Side-chain requirements of a nanobody directed at a bacterial NYN domain

The target is an NYN domain-containing protein from Deltaproteobacteria bacterium GWB2_55_19. Its site is formed mainly by helices bearing aromatic and basic side chains, bordered by strands and loops. None of the binders described here has been made or assayed, and both structures and binding effects are computed.

The target sequence is: MKHDGEKRKGHVAEERVALFVDGGNMFYAQMNNGWFIDWEKAYRYFGSRKKMSGAFFFTAYPPASEVEKISRYHAFRKALIYSGYNVIDKEVKVLPDKIKGNMDVEIAFRLLTEIDRYDELVFFGGDSDFVVVFNHLKNLGKKIICVGRSDMTSLEIRNVATAFHDLNDLKGYLMMKDRRCGNGNR

The starting nanobody sequence is: QVQLVESGGGLVQAGDSLRLSCAASGLTAGRFVMGWFRQAPGREREFVASIDPGGIAIYGTDSVKGRFAISRDNAKNTMYLQMNSLKPEDTAVYYCAAIDLLLPFEGYDYWGQGTQVTVSS

Computed backbone of the complex, before any changes:
Amino acid sequence: MKHDGEKRKGHVAEERVALFVDGGNMFYAQMNNGWFIDWEKAYRYFGSRKKMSGAFFFTAYPPASEVEKISRYHAFRKALIYSGYNVIDKEVKVLPDKIKGNMDVEIAFRLLTEIDRYDELVFFGGDSDFVVVFNHLKNLGKKIICVGRSDMTSLEIRNVATAFHDLNDLKGYLMMKDRRCGNGNR
Amino acid sequence: QVQLVESGGGLVQAGDSLRLSCAASGLTAGRFVMGWFRQAPGREREFVASIDPGGIAIYGTDSVKGRFAISRDNAKNTMYLQMNSLKPEDTAVYYCAAIDLLLPFEGYDYWGQGTQVTVSS
Repeated sequence: MKHDGEKRKGHVAEERVALFVDGGNMFYAQMNNGWFIDWEKAYRYFGSRKKMSGAFFFTAYPPASEVEKISRYHAFRKALIYSGYNVIDKEVKVLPDKIKGNMDVEIAFRLLTEIDRYDELVFFGGDSDFVVVFNHLKNLGKKIICVGRSDMTSLEIRNVATAFHDLNDLKGYLMMKDRRCGNGNR
Repeated sequence: QVQLVESGGGLVQAGDSLRLSCAASGLTAGRFVMGWFRQAPGREREFVASIDPGGIAIYGTDSVKGRFAISRDNAKNTMYLQMNSLKPEDTAVYYCAAIDLLLPFEGYDYWGQGTQVTVSS
């Protein structure tokens, strides 16, 4: 049965949501919160009222030479996949004075290649580097929901977004019950 | 092994200044974010400030921003918290903490034992 000639342009009877997580930005946000996000809860929270068209988590991972750390990363990655995320990742580049693992190009590329699959973007992040992409999405009529810390989200992003949610307002819904939080150094 | 040792706490009067230090050993320059947390009795641990290897600082609330300044000296592997215009509500045990940037998803793995700051009115 198919659907020859059926057009889907402009139809929004069931809004499709895409969930994008800037893992690097959210790492800093979580450090500043003093609590960590349960990404399975985030998936369910933003997907419960709408059709989830895709969830994408962008992060960097340690070099293979860091045997214990790469093993811990693989466990984290597996948990994200079981929660429903597509994990886009790359190896960090260790430089003499910094660790580089910026995913901005990968995020922007995926936002645009998935553009016909979502009506609403939920974006965990706040880097002003994305303003050009967000303006494009807005011009196409996409809704943009940004989630982050207000003190870490650029004014430009907040102005282009349809809505902004401060992570501290979402703590009750998103907080990970991490037993390591609150343990002293032994 | 990474070890973090705080110093500089004590009893001061409201309006005074105090400088905390966190000496680190076992850290590789360029790999760790360092931060300060505080915990008053009966309250949850609260984020105060953090500083990345490049010197970029983030502060937890507006009430500490402008009064507190975090800095680090990578050559000495030491982080500092300058606390000005102290208030009784700043009374807490202050903890130094660190995150390995190779594991940016597991939170703070390394903690000091804490140093008491008491601000009397």

Numbering is sequential along each chain and follows no antibody scheme. On the target, Phe27, Tyr28 and Met31 offer a largely nonpolar surface, while another helical stretch presents Lys69 and Arg72 alongside Tyr73 and Phe76. The starting nanobody, which is the first lead, engages both regions chiefly through CDR3. All mutations are in the binder, and each step is applied to the current lead and judged against it.

In the first step, the predicted affinity conferred by p.Asp52Ser, p.Leu101Met and p.Gly107Met trails that of the current lead. Originally, Leu101 rests against target Phe27, Gly107 grazes target Phe36, and Asp52 has no stable partner. The mutant cannot be placed reliably on the target, so the loss is not traceable to any one mutation.

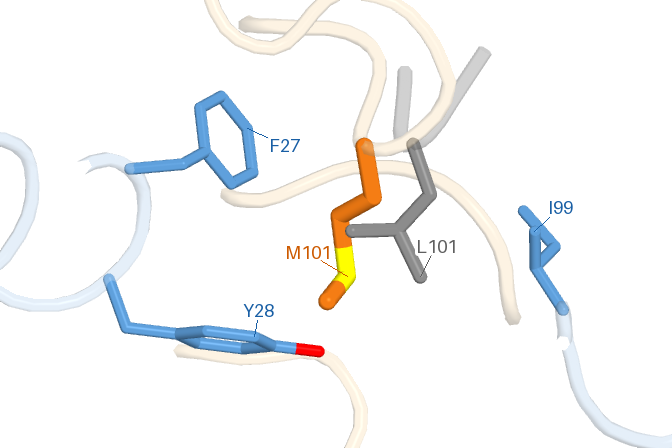
The mutation p.Leu101Met near target Phe27, Tyr28 and Ile99, with the old side chain gray, the new one orange and target residues blue. Each close-up shows one of several predicted models, with close polar atoms joined by dashes; the text goes by what most predictions agree on, which may be fewer bonds.

For p.Ser50Ala, p.Asp100Glu and p.Glu106Phe, the modelled result is poorer binding. In the lead, Ser50 makes no lasting contact, Asp100 forms a salt bridge with target Lys69, and Glu106 pairs with target Arg72 and Arg180. The mutations lengthen one acid and replace the other with a bulky ring, but no dependable binding mode emerges to show which matters.

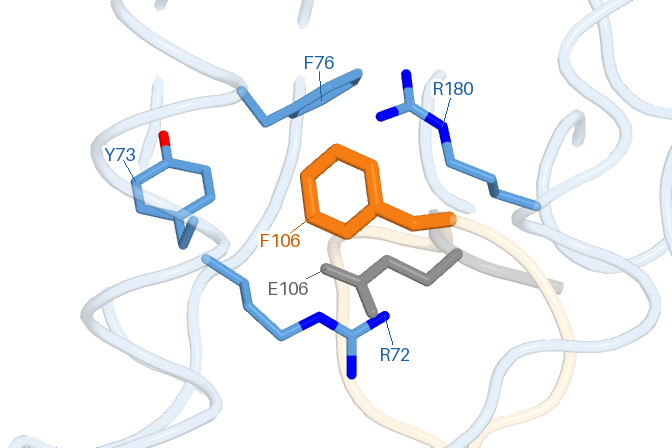
The mutation p.Glu106Phe with target Arg72, Tyr73, Phe76 and Arg180.

In comparison to the current lead, the binder carrying p.Glu106Ala shows a predicted gain in affinity. Alanine gives up the salt bridges to target Arg72 and Arg180, retains only a glancing contact with Arg72, and the binder repositions. A small side chain may let CDR3 settle in a way that outweighs the lost charge pairs. The mutation is carried forward.

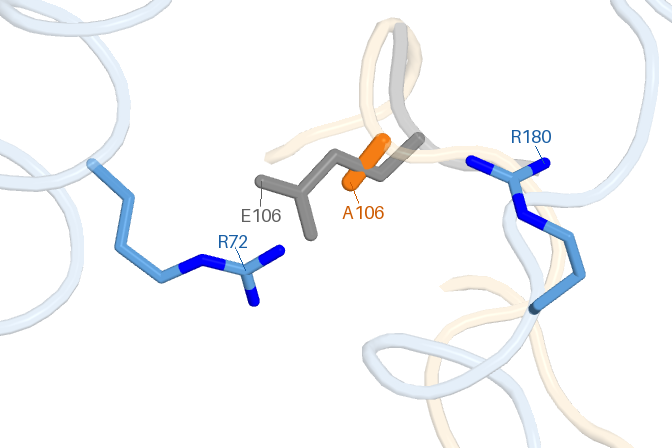
The mutation p.Glu106Ala with target Arg72 and Arg180.

Introducing p.Pro104Gly yields what is predicted to be a weaker binder. The proline ring in CDR3 lies against target Phe27, which glycine scarcely reaches. Lost nonpolar contact and a more flexible backbone could both be costly in this version of the loop.

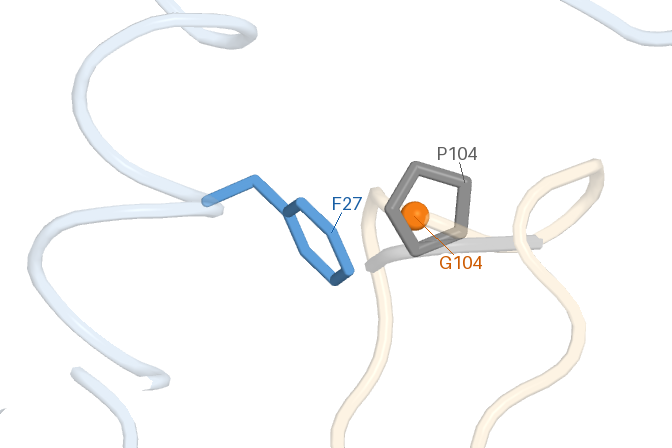
The mutation p.Pro104Gly beside target Phe27.

One would expect the p.Leu102Phe variant to bind the target more weakly than the current lead. Leu102 sits among target Glu66, Lys69 and Ile99, whereas the phenylalanine variant has no trustworthy bound arrangement. A rigid aromatic ring may fit poorly in the space that leucine occupies.

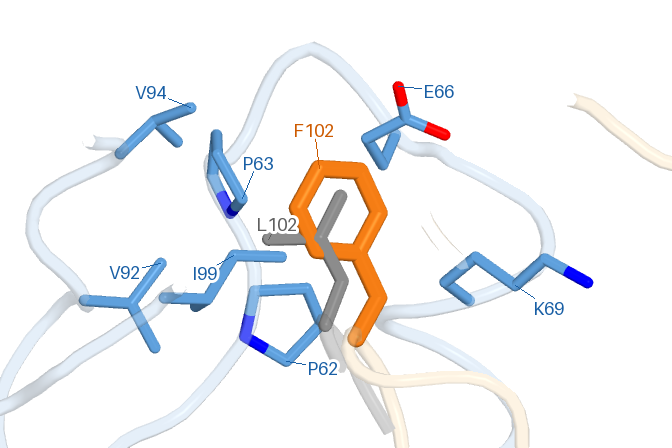
The mutation p.Leu102Phe with target residues including Glu66, Lys69 and Ile99.

The computed affinity conferred by p.Leu101Val, p.Pro104Gly and p.Asp109Glu exceeds that of the current lead. As the binder shifts, position 101 exchanges its contact with target Phe27 for one with Met31 and a backbone hydrogen bond to Tyr28. The longer acid at 109 pairs with target Lys69 in place of Arg72, while Gly104 again only skims Phe27. Since the glycine is unfavorable alone, its companions apparently offset or alter its effect. All three mutations are retained.

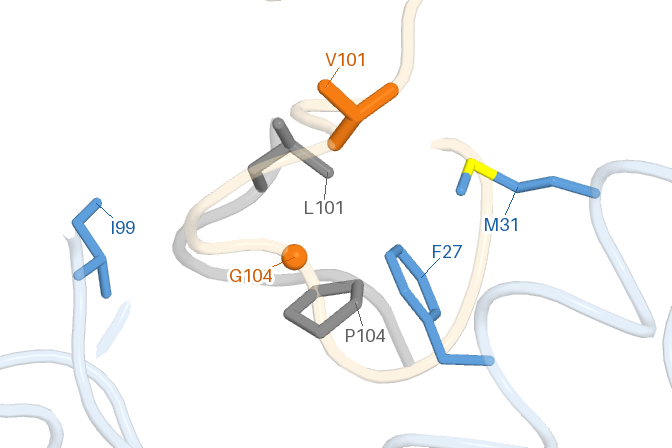
The mutations p.Leu101Val and p.Pro104Gly with target Phe27, Met31 and Ile99.

With p.Asp52Thr, p.Gly107Glu and p.Tyr108Trp, the prediction is much poorer binding. Position 52 in CDR2 lacks a steady partner before and after. Glu107 leans on target Phe36, which glycine only brushes, and Trp108 extends the tyrosine's contact with Phe36 to Met31. However, the binder moves: Val101 trades its interactions with target Tyr28 and Met31 for Phe27, and framework Arg45 loses a salt bridge to target Asp178. The lead is unchanged.

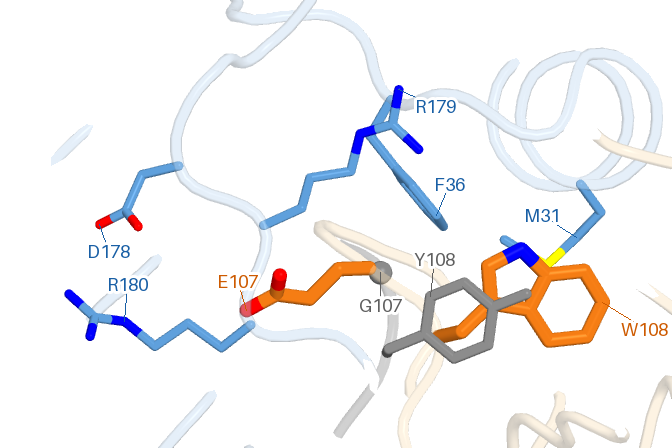
The mutations p.Gly107Glu and p.Tyr108Trp with target Met31, Phe36, Asp178, Arg179 and Arg180.

Relative to the current lead, the binder carrying p.Ile58Ala, p.Gly107Glu and p.Tyr108Trp gains predicted affinity. Ala58 in CDR2 preserves the contact with target Asn32, the broad indole of Trp108 spans target Met31 and Phe36, and Glu107 meets Phe36 despite lying near the like-charged Asp178. In the shifted complex, binder Val33 and Phe47 reach target Phe27 and Asn32, respectively. The CDR3 mutations are those of the preceding step, so the different outcome points to CDR2, through the benefit of Ala58, the cost of Thr52 or both. This variant becomes the lead.

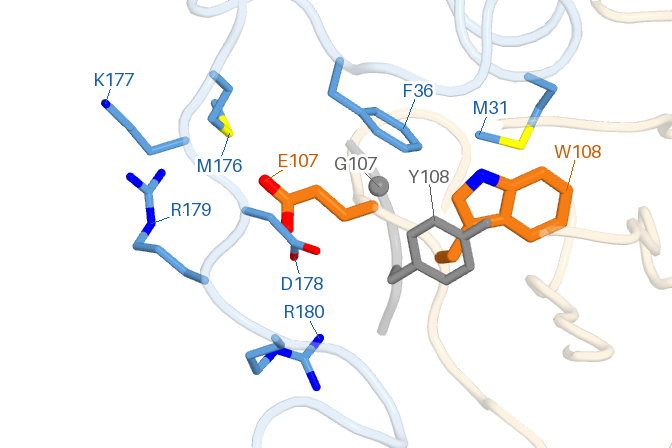
The mutations p.Gly107Glu and p.Tyr108Trp with target Met31, Phe36 and the segment from Met176 to Arg180.

Substituting p.Ser50Phe, p.Asp100Val and p.Phe105Leu produces a far weaker binder in the model, with no credible placement on the target. In the lead, Ser50 hydrogen-bonds to target Asn32, Asp100 pairs with target Lys69, and Phe105 nestles against target Arg72, Tyr73 and Phe76. A hydroxyl, a charge and an aromatic ring are removed together, and their contributions cannot be separated.

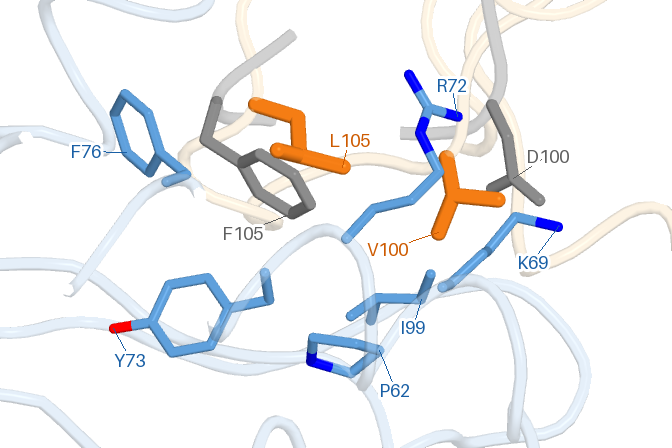
The mutations p.Phe105Leu and p.Asp100Val with target residues including Lys69, Arg72, Tyr73 and Phe76.

The variant with p.Asp52Glu, p.Ala58Ile and p.Ile99Leu would be expected to bind much more weakly than the current lead. Residue 58 still contacts target Asn32, and binder residue 99 still meets target Phe27 and Met31, but Glu52 loosens the aspartate's contact with target Tyr28. The binder shifts, and its Phe47 and Ser50 both disengage from Asn32. Added bulk in CDR2 may be responsible, although the leucine could also contribute.

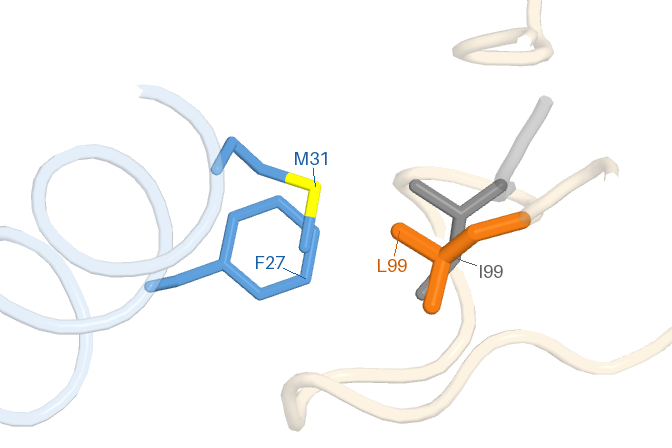
The mutation p.Ile99Leu with target Phe27 and Met31.

The predicted affinity conferred by p.Ala57Gly roughly equals that of the current lead. Neither side chain at this CDR2 position engages the target steadily, and the contact with target Asn32 simply passes from binder Ala58 to Tyr59. The mutation is not kept.

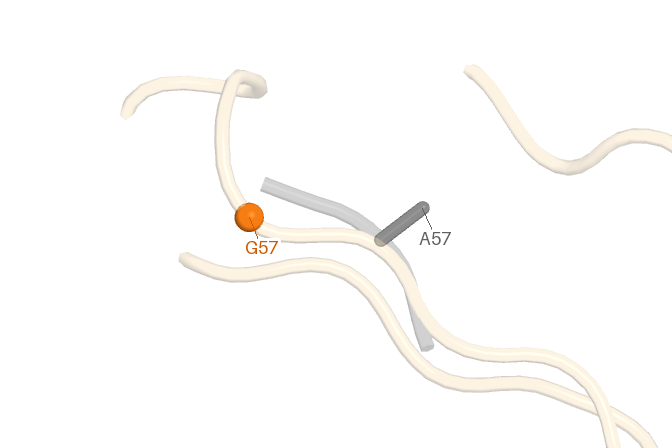
The mutation p.Ala57Gly, with no target residue close enough to be drawn.

For p.Ile99Tyr, p.Leu102Gly and p.Leu103Asp, the computed outcome is markedly poorer binding, without a well-defined complex. In the lead, binder Ile99 covers target Phe27 and Met31, Leu102 contacts target Glu66, Val92 and Ile99, and Leu103 lies along target Lys69 and Arg72. Enlarging one aliphatic residue, stripping another and charging the third probably disrupts the nonpolar face of CDR3.

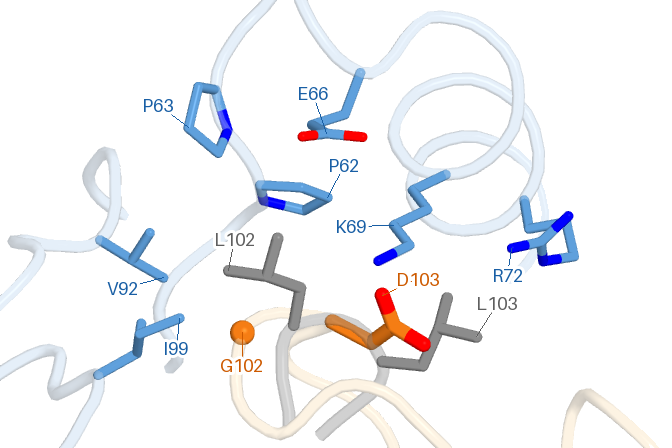
The mutations p.Leu102Gly and p.Leu103Asp with target residues including Glu66, Lys69, Arg72, Val92 and Ile99.

Compared with the current lead, the binder carrying p.Tyr59Gly, p.Leu103Pro and p.Gly104Thr shows little change in predicted affinity. Position 59 is marginal with either residue. Pro103 abandons the leucine's contacts with target Lys69 and Arg72, while Thr104 reaches target Pro62 and Tyr73, which glycine does not. Gains and losses may cancel, and the lead stands.

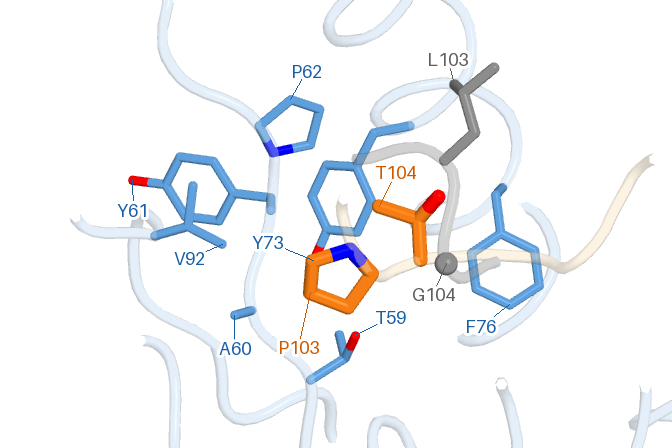
The mutations p.Gly104Thr and p.Leu103Pro with target residues including Ala60, Pro62 and Tyr73.

With p.Ile99Val in place, the nanobody is predicted to become a much stronger binder. Valine contacts target Phe27 and Met31 just as isoleucine does, so its own partners do not explain the gain. Nearby, Gly104 acquires a backbone hydrogen bond to target Thr59, and Ala106 meets target Gln30. Shortening the side chain by one carbon may allow CDR3 to seat better. The mutation is carried forward.

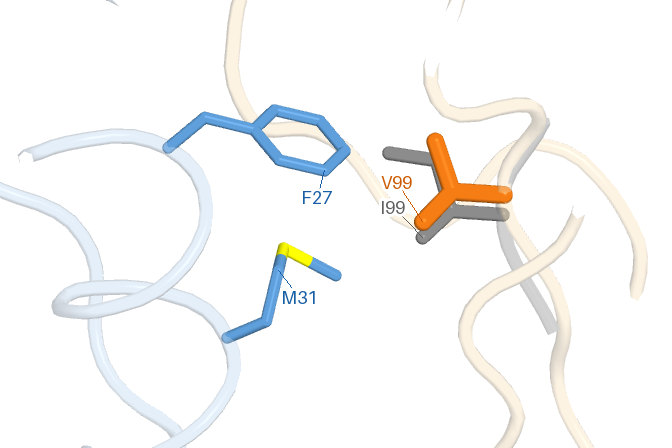
The mutation p.Ile99Val with target Phe27 and Met31.

One would expect the variant with p.Gly104Ala, p.Phe105His and p.Tyr110Asp to bind about as tightly as the current lead. Ala104 replaces the hydrogen bond to target Thr59 with a contact to Tyr73, His105 keeps target Phe76 but releases Arg72 and Tyr73, and Asp110 loses the tyrosine's hydrogen bond to target Lys69. These interactions appear replaceable, at least in combination, and the mutations are not adopted.

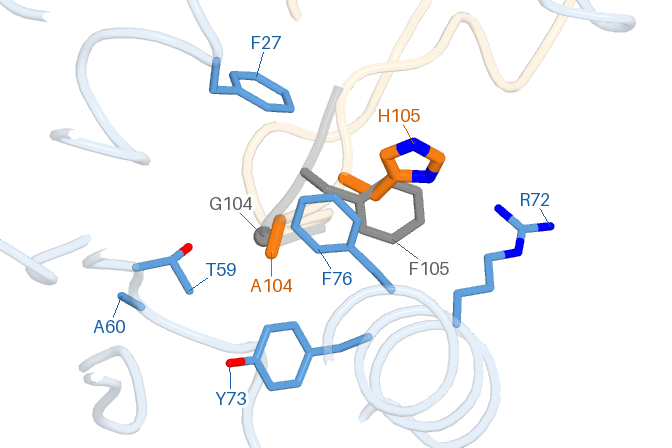
The mutations p.Gly104Ala and p.Phe105His with target residues including Thr59, Arg72, Tyr73 and Phe76.

The modelled affinity conferred by p.Asp52Ala approximately matches that of the current lead. Aspartate rests on target Tyr28, whereas alanine makes only slight contact. Neither that contact nor the negative charge seems to contribute much, and the lead keeps Asp52.

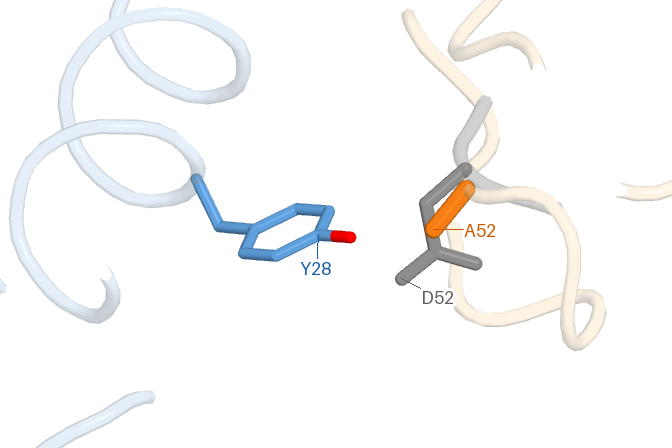
The mutation p.Asp52Ala beside target Tyr28.

For p.Ala106Ser, the prediction is poorer binding. The alanine methyl group fits against target Gln30 and Phe36, while serine makes only faint contacts with target Phe27, Met31, Phe36 and Arg72. Binder Gly104 also loses its hydrogen bond to target Thr59. A hydroxyl is probably ill suited to these largely nonpolar surroundings, and alanine is retained.

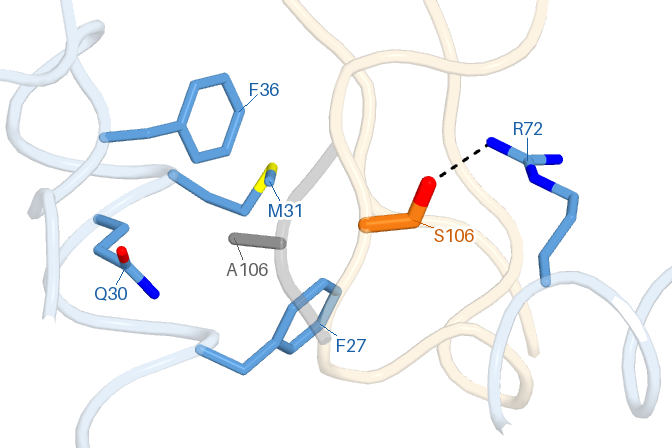
The mutation p.Ala106Ser with target Phe27, Gln30, Met31, Phe36 and Arg72.

The best design overall carries p.Ile58Ala, p.Ile99Val, p.Leu101Val, p.Pro104Gly, p.Glu106Ala, p.Gly107Glu, p.Tyr108Trp and p.Asp109Glu. Its interface is modelled with confidence, and it is predicted to bind far better than the starting nanobody.

Its sequence is: QVQLVESGGGLVQAGDSLRLSCAASGLTAGRFVMGWFRQAPGREREFVASIDPGGIAAYGTDSVKGRFAISRDNAKNTMYLQMNSLKPEDTAVYYCAAVDVLLGFAEWEYWGQGTQVTVSS

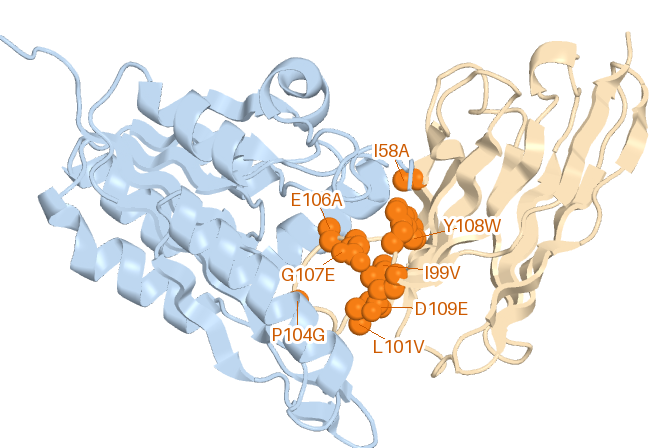
The whole final complex, with the target pale blue, the binder pale orange and side chains that differ from the start shown as orange spheres.

Taken together, the predictions favor a CDR3 that presents compact nonpolar side chains to target Phe27, Tyr28, Met31 and Phe36. Valine at binder position 99 and alanine at 106 have the clearest support, since each is favored as a single mutation. Val101 and Trp108 complete this surface, although they enter only in combinations. Leucine is preferred to phenylalanine at 102, facing target Val92, Val94 and Ile99, and Phe105 supplies a ring for target Tyr73 and Phe76. Target Lys69 and Arg72 are met by the acidic binder residues Asp100, Glu107 and Glu109, while the small Ser50 and Ala58 adjoin target Asn32.

The predictions disfavor glutamate or serine at binder position 106 and an aromatic ring at 102. With less certainty, they argue against bulkier residues at 50, 58 and 99 and against altering Asp100. Alanine at 52 and glycine at 57 are tolerated, and the preference at 104 depends on the rest of the loop. On this target, a closely fitting small side chain can be predicted to contribute more than a salt bridge.